Target: a GIY-YIG nuclease family protein from Alphaproteobacteria.

Target sequence: MAERRTEGAPKRERKRREAVPALASSDAPTGTTTPAAQHTWRGASGALYTHTVTSLIFCPEMPEGTYLLLHRDAGGAARVLRVGTLDSKARSLNLARIRQAGATLGANEVHFRIERTSAAERARIAFDIENTLAGNVAQIDATKRGAHQPA

Starting minibinder sequence: STRDKIVQVIAQLKEKAEILSDKMEDFEDSVRNKGVDPEAFENVMLIIEDMKFLKNALEMFVKEELASQ

Computed backbone of the complex, before any changes:
Amino acid sequence: MAERRTEGAPKRERKRREAVPALASSDAPTGTTTPAAQHTWRGASGALYTHTVTSLIFCPEMPEGTYLLLHRDAGGAARVLRVGTLDSKARSLNLARIRQAGATLGANEVHFRIERTSAAERARIAFDIENTLAGNVAQIDATKRGAHQPA
Amino acid sequence: STRDKIVQVIAQLKEKAEILSDKMEDFEDSVRNKGVDPEAFENVMLIIEDMKFLKNALEMFVKEELASQ
């Protein structure tokens, strides 16, 4: 009946920095960055995609976009477990899908990027990132550590 | 703090309960009036699974807090 609030709730109180790295995640991305932790992925095409970094437990609800699921151990080393797309207009369903996949794969960290483009373009971006990982193209965006995308 | 994490997980569970009720109404409506809709059913199942994830997180944080008291 009455929905208290949307799936996103008025979460847009911004990112509460101290709430981001909650579960077993070390604070590698959030501890080394400004309040909005980010990581830039280079696709096989050479394109750069900057994703917001958060823990799986405190990941916000979000609209359509691309995501990566990672496991970060206590020493800060991370492995990518999945690259995918979020294709529902219902934000709560997008989050539920990420958490279900993350629980199955053993993820504790999410990188997400809102993509207001078509589903085909989101799939192309996810594929571009995935091809870099499968092709062993090294991640070389260390220069983006903590530097928020300027205006 | 662990207490702040517990409160945040509780808030998420409260929100998911309302979303679950809404998705259940959508599914029930389809069963009564339109024929069983597999997508509406999957939506219900996805929210239930998300609540299971949050239950596990809540258990973890509560155990951590109790151990610290």
């Amino acid at each position: 009946m009455a929905e208290r609030r949307t799936e996103g709730a008025p979460k847009r109180e911004r990112k509460r920095r101290e709430a981001v790295p909650a579960l077993a995640s070390s604070d590698a991305p959030t501890g080394t960055t400004t309040p909005a932790a980010q990581h830039t992925w280079r696709g096989a095409s050479g394109a750069l995609y900057t994703h917001t970094v958060t823990s799986l437990i405190f990941c916000p609800e979000m609209p359509e976009g691309t995501y990566l699921l990672l496991h970060r151990d206590a020493g800060g080393a991370a492995r990518v477990l999945r690259v995918g797309t979020l294709d529902s207009k219902a934000r709560s369903l997008n989050l539920a899908r990420i958490r279900q996949a993350g629980a199955t794969l053993g993820a504790n960290e999410v990188h997400f990027r809102i993509e207001r483009t078509s589903a085909a373009e989101r799939a192309r971006i996810a594929f571009d990132i995935e091809n870099t990982l499968a092709g062993n193209v090294a991640q070389i965006d260390a220069t983006k550590r903590g530097a928020h995308q300027p205006a | 703090s662990t207490r702040d994490k517990i409160v945040q997980v509780i808030a998420q569970l409260k929100e998911k309960a309302e979303i679950l009720s809404d998705k259940m109404e959508d599914f029930e409506d389809s069963v009564r009036n339109k024929g069983v809709d597999p997508e509406a059913f999957e939506n219900v199942m996805l929210i239930i699974e998300d609540m299971k994830f949050l239950k596990n997180a809540l258990e973890m944080f509560v155990k951590e807090e109790l151990a610290s008291q």

All structures and changes in binding described here are computational predictions, not experimental observations.

## Round 1: Q8H

The binder mutation Q8H scores level with the starting design, which is retained. Glutamine at this helix 1 position rests against target F58, and histidine does the same. The pose shifts and binder L46 gains contact with target L93, but neither change brings a predicted advantage.

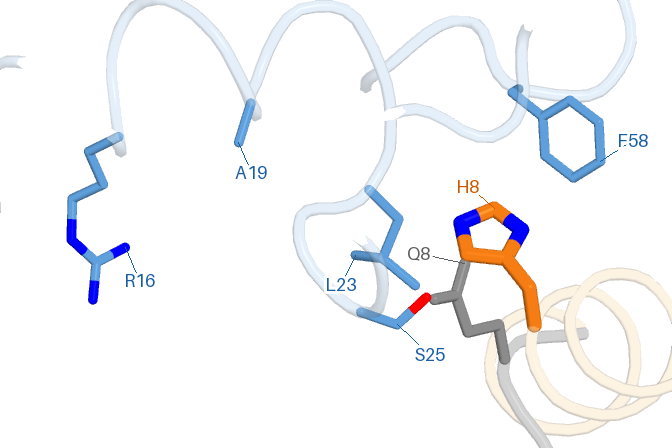
Q8H with target R16, A19, L23, S25 and F58, showing the old side chain in gray, the new one in orange and target residues in blue. Each close-up shows one of several predicted models, with close polar atoms joined by dashes; some don't hold up in repeat predictions, and the text doesn't count them.

## Round 2: E15D+E49D

E15D+E49D scores above the starting design, and both mutations are carried forward. Each shortens an acidic side chain while keeping its charge. In helix 1, E15 has no stable target contact, whereas D15 lies near target E61, a normally unfavorable pairing of like charges. In helix 2, position 49 only grazes target Q100 before and after. These contacts do not explain the gain, and neither mutation can be credited alone.

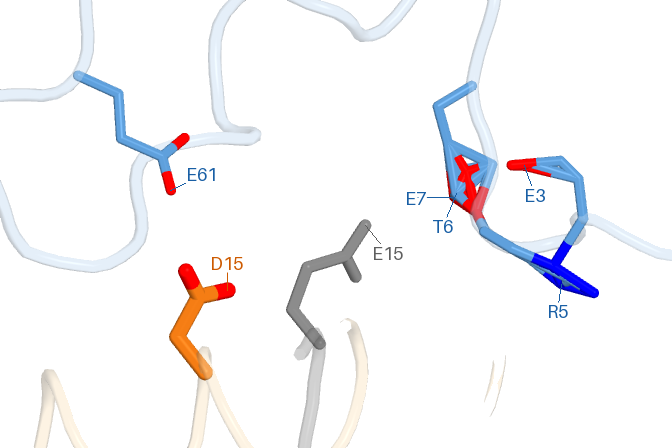
E15D with target E3, R5, T6, E7 and E61.

## Round 3: K23Y

With K23Y, the binder scores above the best design so far, and the mutation is kept alongside D15 and D49. The lysine in helix 1 makes only marginal contact with target L93, while tyrosine sits against it. A broad aromatic ring probably covers this hydrophobic leucine better than a flexible, charged side chain does.

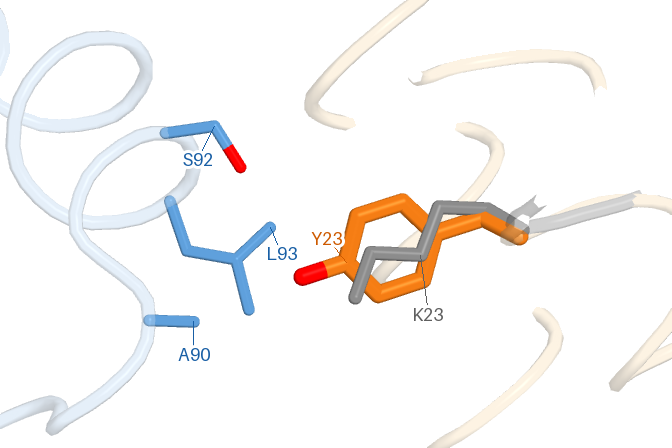
K23Y with target A90, S92 and L93, the old binder overlaid on the new pose.

## Round 4: D49N

D49N scores about the same as the best design so far and is not adopted. The pose shifts, but asparagine, like aspartate, only brushes target Q100. The negative charge at this peripheral helix 2 position appears to matter little.

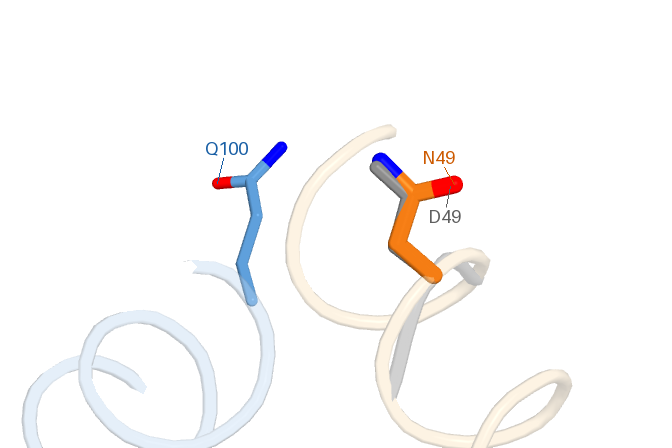
D49N beside target Q100, with the old binder placed on the new pose.

## Round 5: Q12D+L54D

The pair Q12D+L54D scores far below the best design so far. Binder Q12, in helix 1, originally hydrogen bonds to the backbone of target I57 and to target R99, while binder L54, in helix 2, lightly touches that arginine. The variant cannot be placed reliably on the target, so its contacts are unknown. Aspartate may be too short to replace the glutamine, and a charge in place of leucine may disturb packing between the binder's helices.

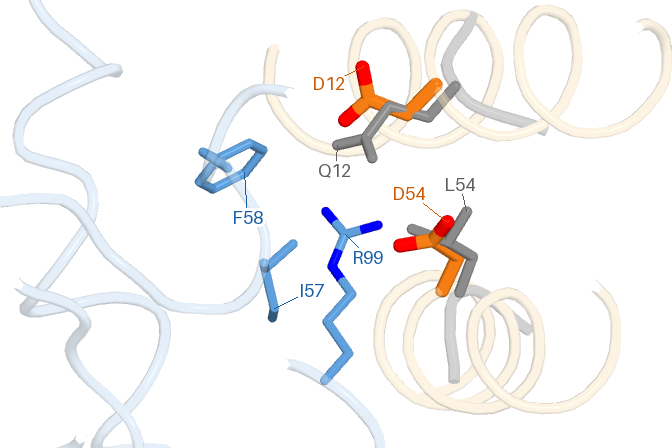
Q12D+L54D with target I57, F58 and R99, the variant overlaid on the earlier design's pose.

## Round 6: K5R

K5R scores on a par with the best design so far, so lysine stays. Both long, basic side chains lie against target F58 from the start of helix 1, which suggests that they serve the same purpose. Binder D49 also makes fuller contact with target Q100, without evident benefit.

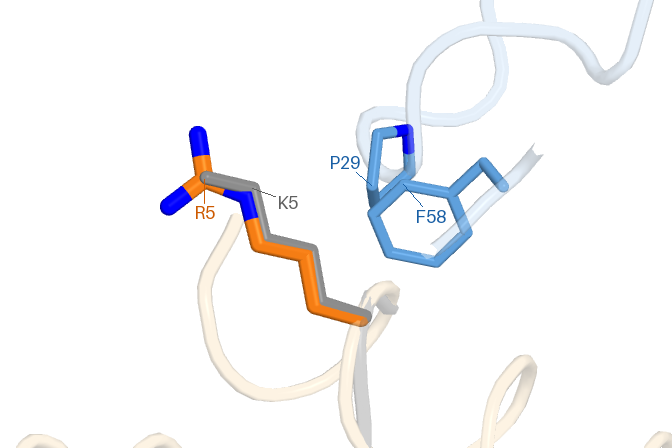
K5R near target P29 and F58, with the old binder superimposed on the new pose.

## Round 7: F61R+E64D

Together, F61R+E64D score far below the best design so far. Binder F61, late in helix 2, lies against target I57 and F58. Arginine retains the F58 contact but loses I57, and the pose shifts. A new hydrogen bond from binder D49 to target Q100 does not compensate. Binder position 64 has no persistent target contact in either form, so replacing an aromatic ring with a charge at a hydrophobic patch is the likelier cause, although it is not tested alone.

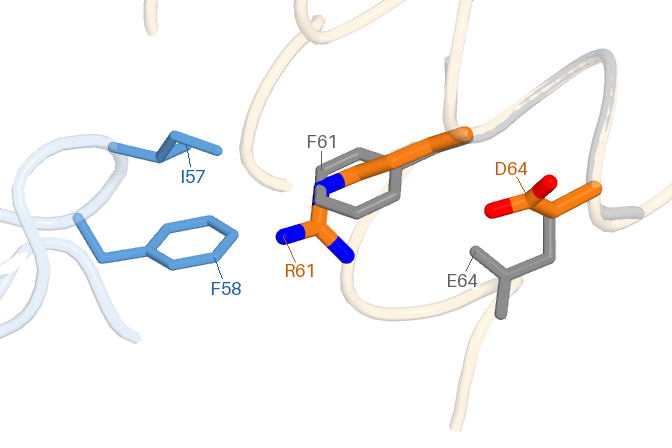
F61R+E64D with target I57 and F58, the old binder overlaid on the new pose.

## Round 8: Q8M

The Q8M variant scores level with the best design so far and is set aside. Methionine keeps the glutamine's contact with target F58 and also reaches target A28 and P29. In the shifted pose, binder D22 meets target P10 and R12, and binder Y23 also meets P10. These added partners lie in a stretch whose sequence looks flexible, which may explain why the wider contact brings no predicted gain.

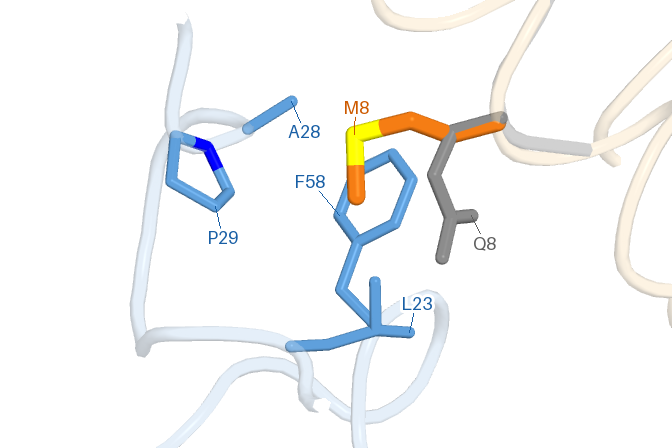
Q8M among target L23, A28, P29 and F58, with the old binder placed on the new pose.

## Round 9: Q12E+I47P

Q12E+I47P scores far below the best design so far. Glutamate forms a salt bridge with target R99 in place of the glutamine's hydrogen bond, but the bond to the target I57 backbone disappears. In helix 2, I47 contacts target S92 and L93, whereas proline keeps only L93, and the pose shifts. Proline lacks a backbone NH and tends to disrupt helices, while charged glutamate cannot donate a side-chain hydrogen bond as glutamine can. Either could contribute to the loss.

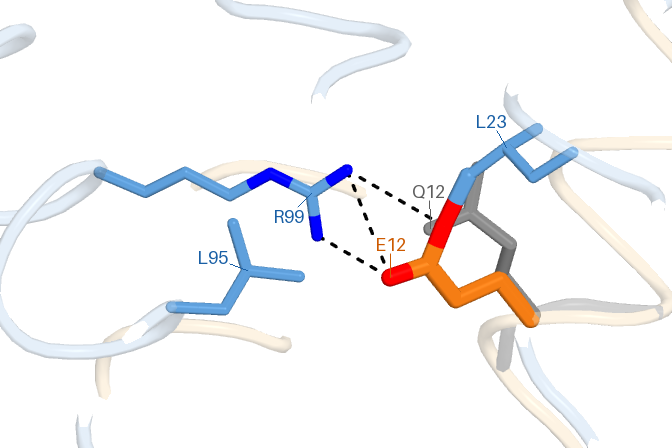
Q12E with target L23, L95 and R99, the old binder superimposed on the new pose.

## Round 10: K5F+I47D

With K5F+I47D, the design scores far below the best so far. Beforehand, binder K5 contacts target F58, and binder I47 fits against target S92 and L93. Afterward, no dependable arrangement of the complex emerges. Burying an aspartate beside a leucine would be costly, making I47D a plausible cause, but its effect cannot be separated from that of K5F.

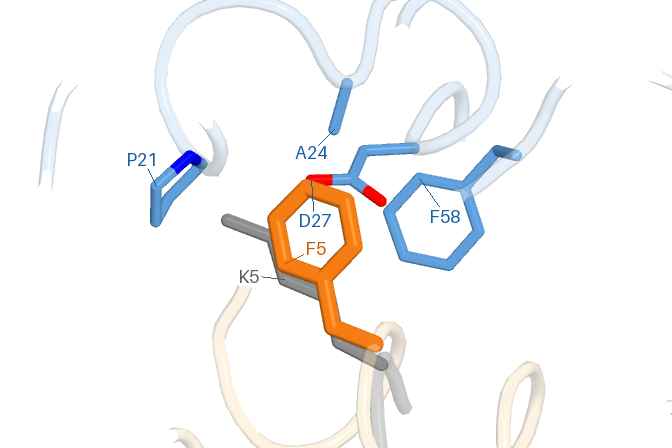
K5F with target P21, A24, D27 and F58, the variant placed on the earlier design's pose.

## Round 11: F53W

F53W scores below the best design so far. From helix 2, both phenylalanine and tryptophan nestle against target L56, I57 and R99. The variant even adds contacts, from binder D15 to target A19 and from binder D49 to target Q100, so the contacts alone do not account for the decline. The larger indole ring may fit this site less well.

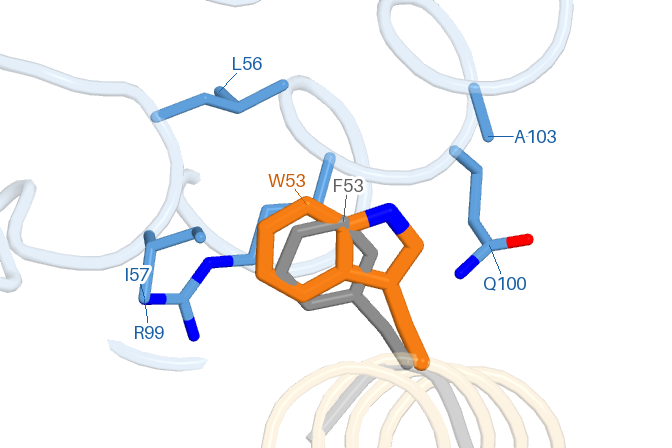
F53W with target L56, I57, R99, Q100 and A103, the old binder overlaid on the new pose.

## Round 12: F53R

At the same position, F53R scores far below the best design so far. The binder adopts a different pose, in which residue 53 leaves target L56, I57 and R99. The arginine instead hydrogen bonds to the backbone of target V83, contacts target T85, A123 and A126, and forms a salt bridge with target E130. The original site, hydrophobic and bordered by a positive charge, probably accommodates arginine poorly.

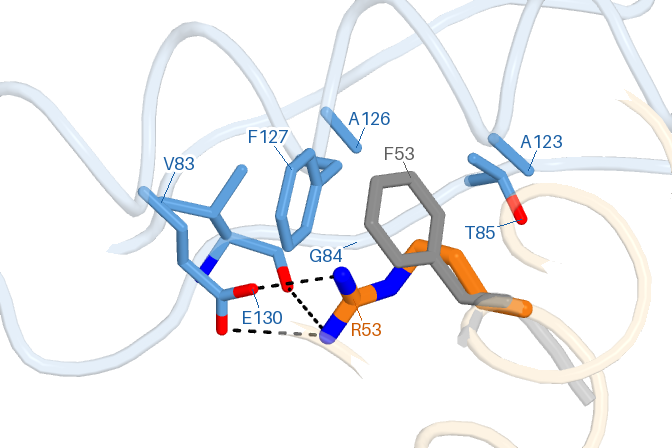
F53R with target V83, G84, T85, A123, A126, F127 and E130, the old binder placed on the new pose.

## Round 13: L54I

L54I scores about even with the best design so far, and leucine is retained. Although the pose shifts, both isomers only skim target R99. The exchange preserves size and hydrophobicity in helix 2, which may be why it is tolerated.

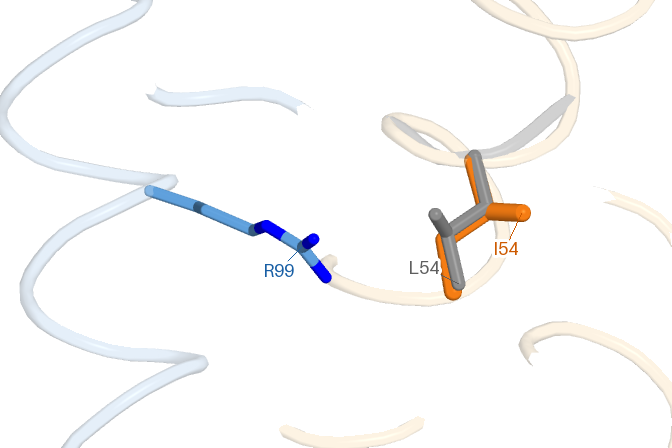
L54I beside target R99, with the old binder superimposed on the new pose.

## Round 14: K5Y

A binder carrying K5Y scores level with the best design so far and does not replace it. Tyrosine preserves the lysine's contact with target F58 and adds target P29. Salt bridges also appear between binder E18 and target R16, and between binder E42 and target R97, with no net advantage. Since lysine, arginine and tyrosine fare alike, position 5 seems to accept varied side chains that reach F58.

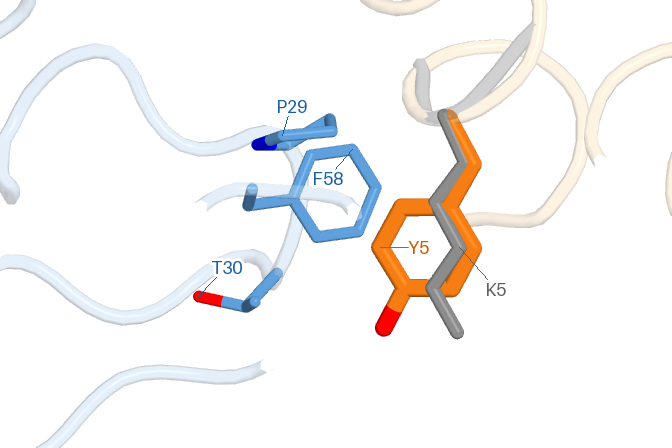
K5Y with target P29, T30 and F58, the old binder overlaid on the new pose.

## Round 15: Q12Y+D50I

The combination Q12Y+D50I scores far below the best design so far. Binder D50, in helix 2, originally touches target A96 and forms a salt bridge with target R99, while binder Q12 hydrogen bonds to that arginine and the target I57 backbone. The variant's placement is too uncertain to assign contacts. Replacing both polar residues with bulkier, more hydrophobic ones may leave R99 without suitable partners, though each mutation's share is unknown.

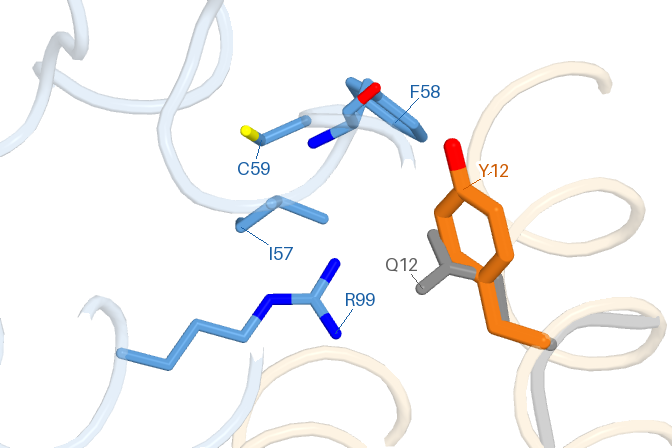
Q12Y with target I57, F58, C59 and R99, the variant superimposed on the earlier design's pose.

## Round 16: Q12W+M60V

Q12W+M60V scores below the best design so far. Tryptophan trades the glutamine's hydrogen bonds to target I57 and R99 for contact with target V20 and F58. In helix 2, valine loses the methionine's faint contact with target I57. As the pose shifts, binder Q8 leaves target F58, binder L46 meets target A96, and binder D49 hydrogen bonds to target Q100. The new packing may be a poor substitute for the lost hydrogen bonds, but M60V could also contribute.

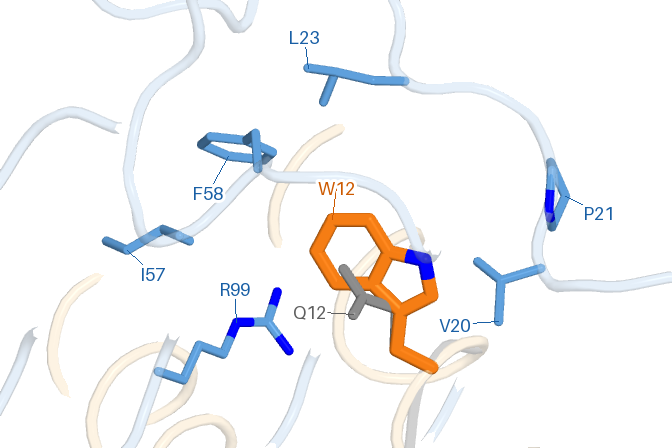
Q12W with target V20, P21, L23, I57, F58 and R99, the old binder placed on the new pose.

## Final design

The best design overall carries E15D+K23Y+E49D. It scores far above the starting design, and its interface is predicted with confidence.

Final sequence: STRDKIVQVIAQLKDKAEILSDYMEDFEDSVRNKGVDPEAFENVMLIIDDMKFLKNALEMFVKEELASQ

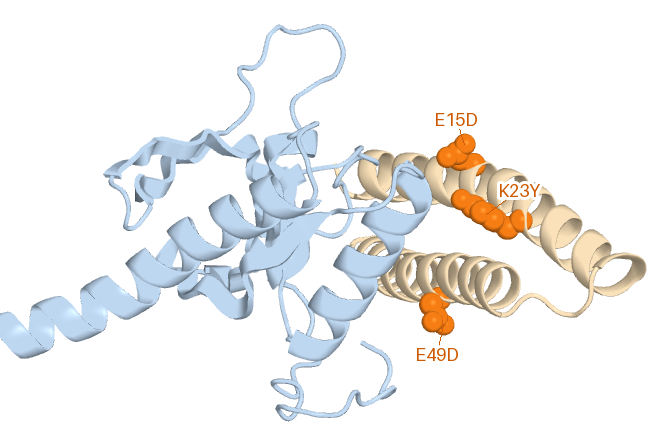
The whole final complex, with the target in pale blue, the binder in pale orange and side chains that differ from the start as orange spheres.

## What the predictions favor

The predictions favor a binder that covers two hydrophobic patches and supplies polar partners for target R99. At the patch formed by target L56, I57 and F58, they favor phenylalanine at binder positions 53 and 61, with the small A57 between them. The evidence is clearest at position 53, where phenylalanine outperforms both tryptophan and arginine. Around target S92 and L93, binder I19, Y23, N43, L46 and I47 provide mostly hydrophobic cover, and tyrosine at 23 is the only mutation that helps in isolation.

For target R99, the favored partners are binder Q12, which also bonds to the target I57 backbone, and an acidic residue at binder position 50. Every variant that replaces either scores lower, although each also carries a second mutation. Binder K16 adds a salt bridge to target E61 that remains untested. Aspartates at binder positions 15 and 49 are favored as a pair, for reasons the contacts do not reveal.

Binder positions 5 and 8 tolerate several side chains against target F58, but reaching from them toward target A28 or P29 brings no predicted gain. The changes to avoid are extra bulk or positive charge at binder position 53 and, on the less direct evidence of paired mutations, charge at 47, 54 or 61, proline within helix 2, and loss of Q12 or D50.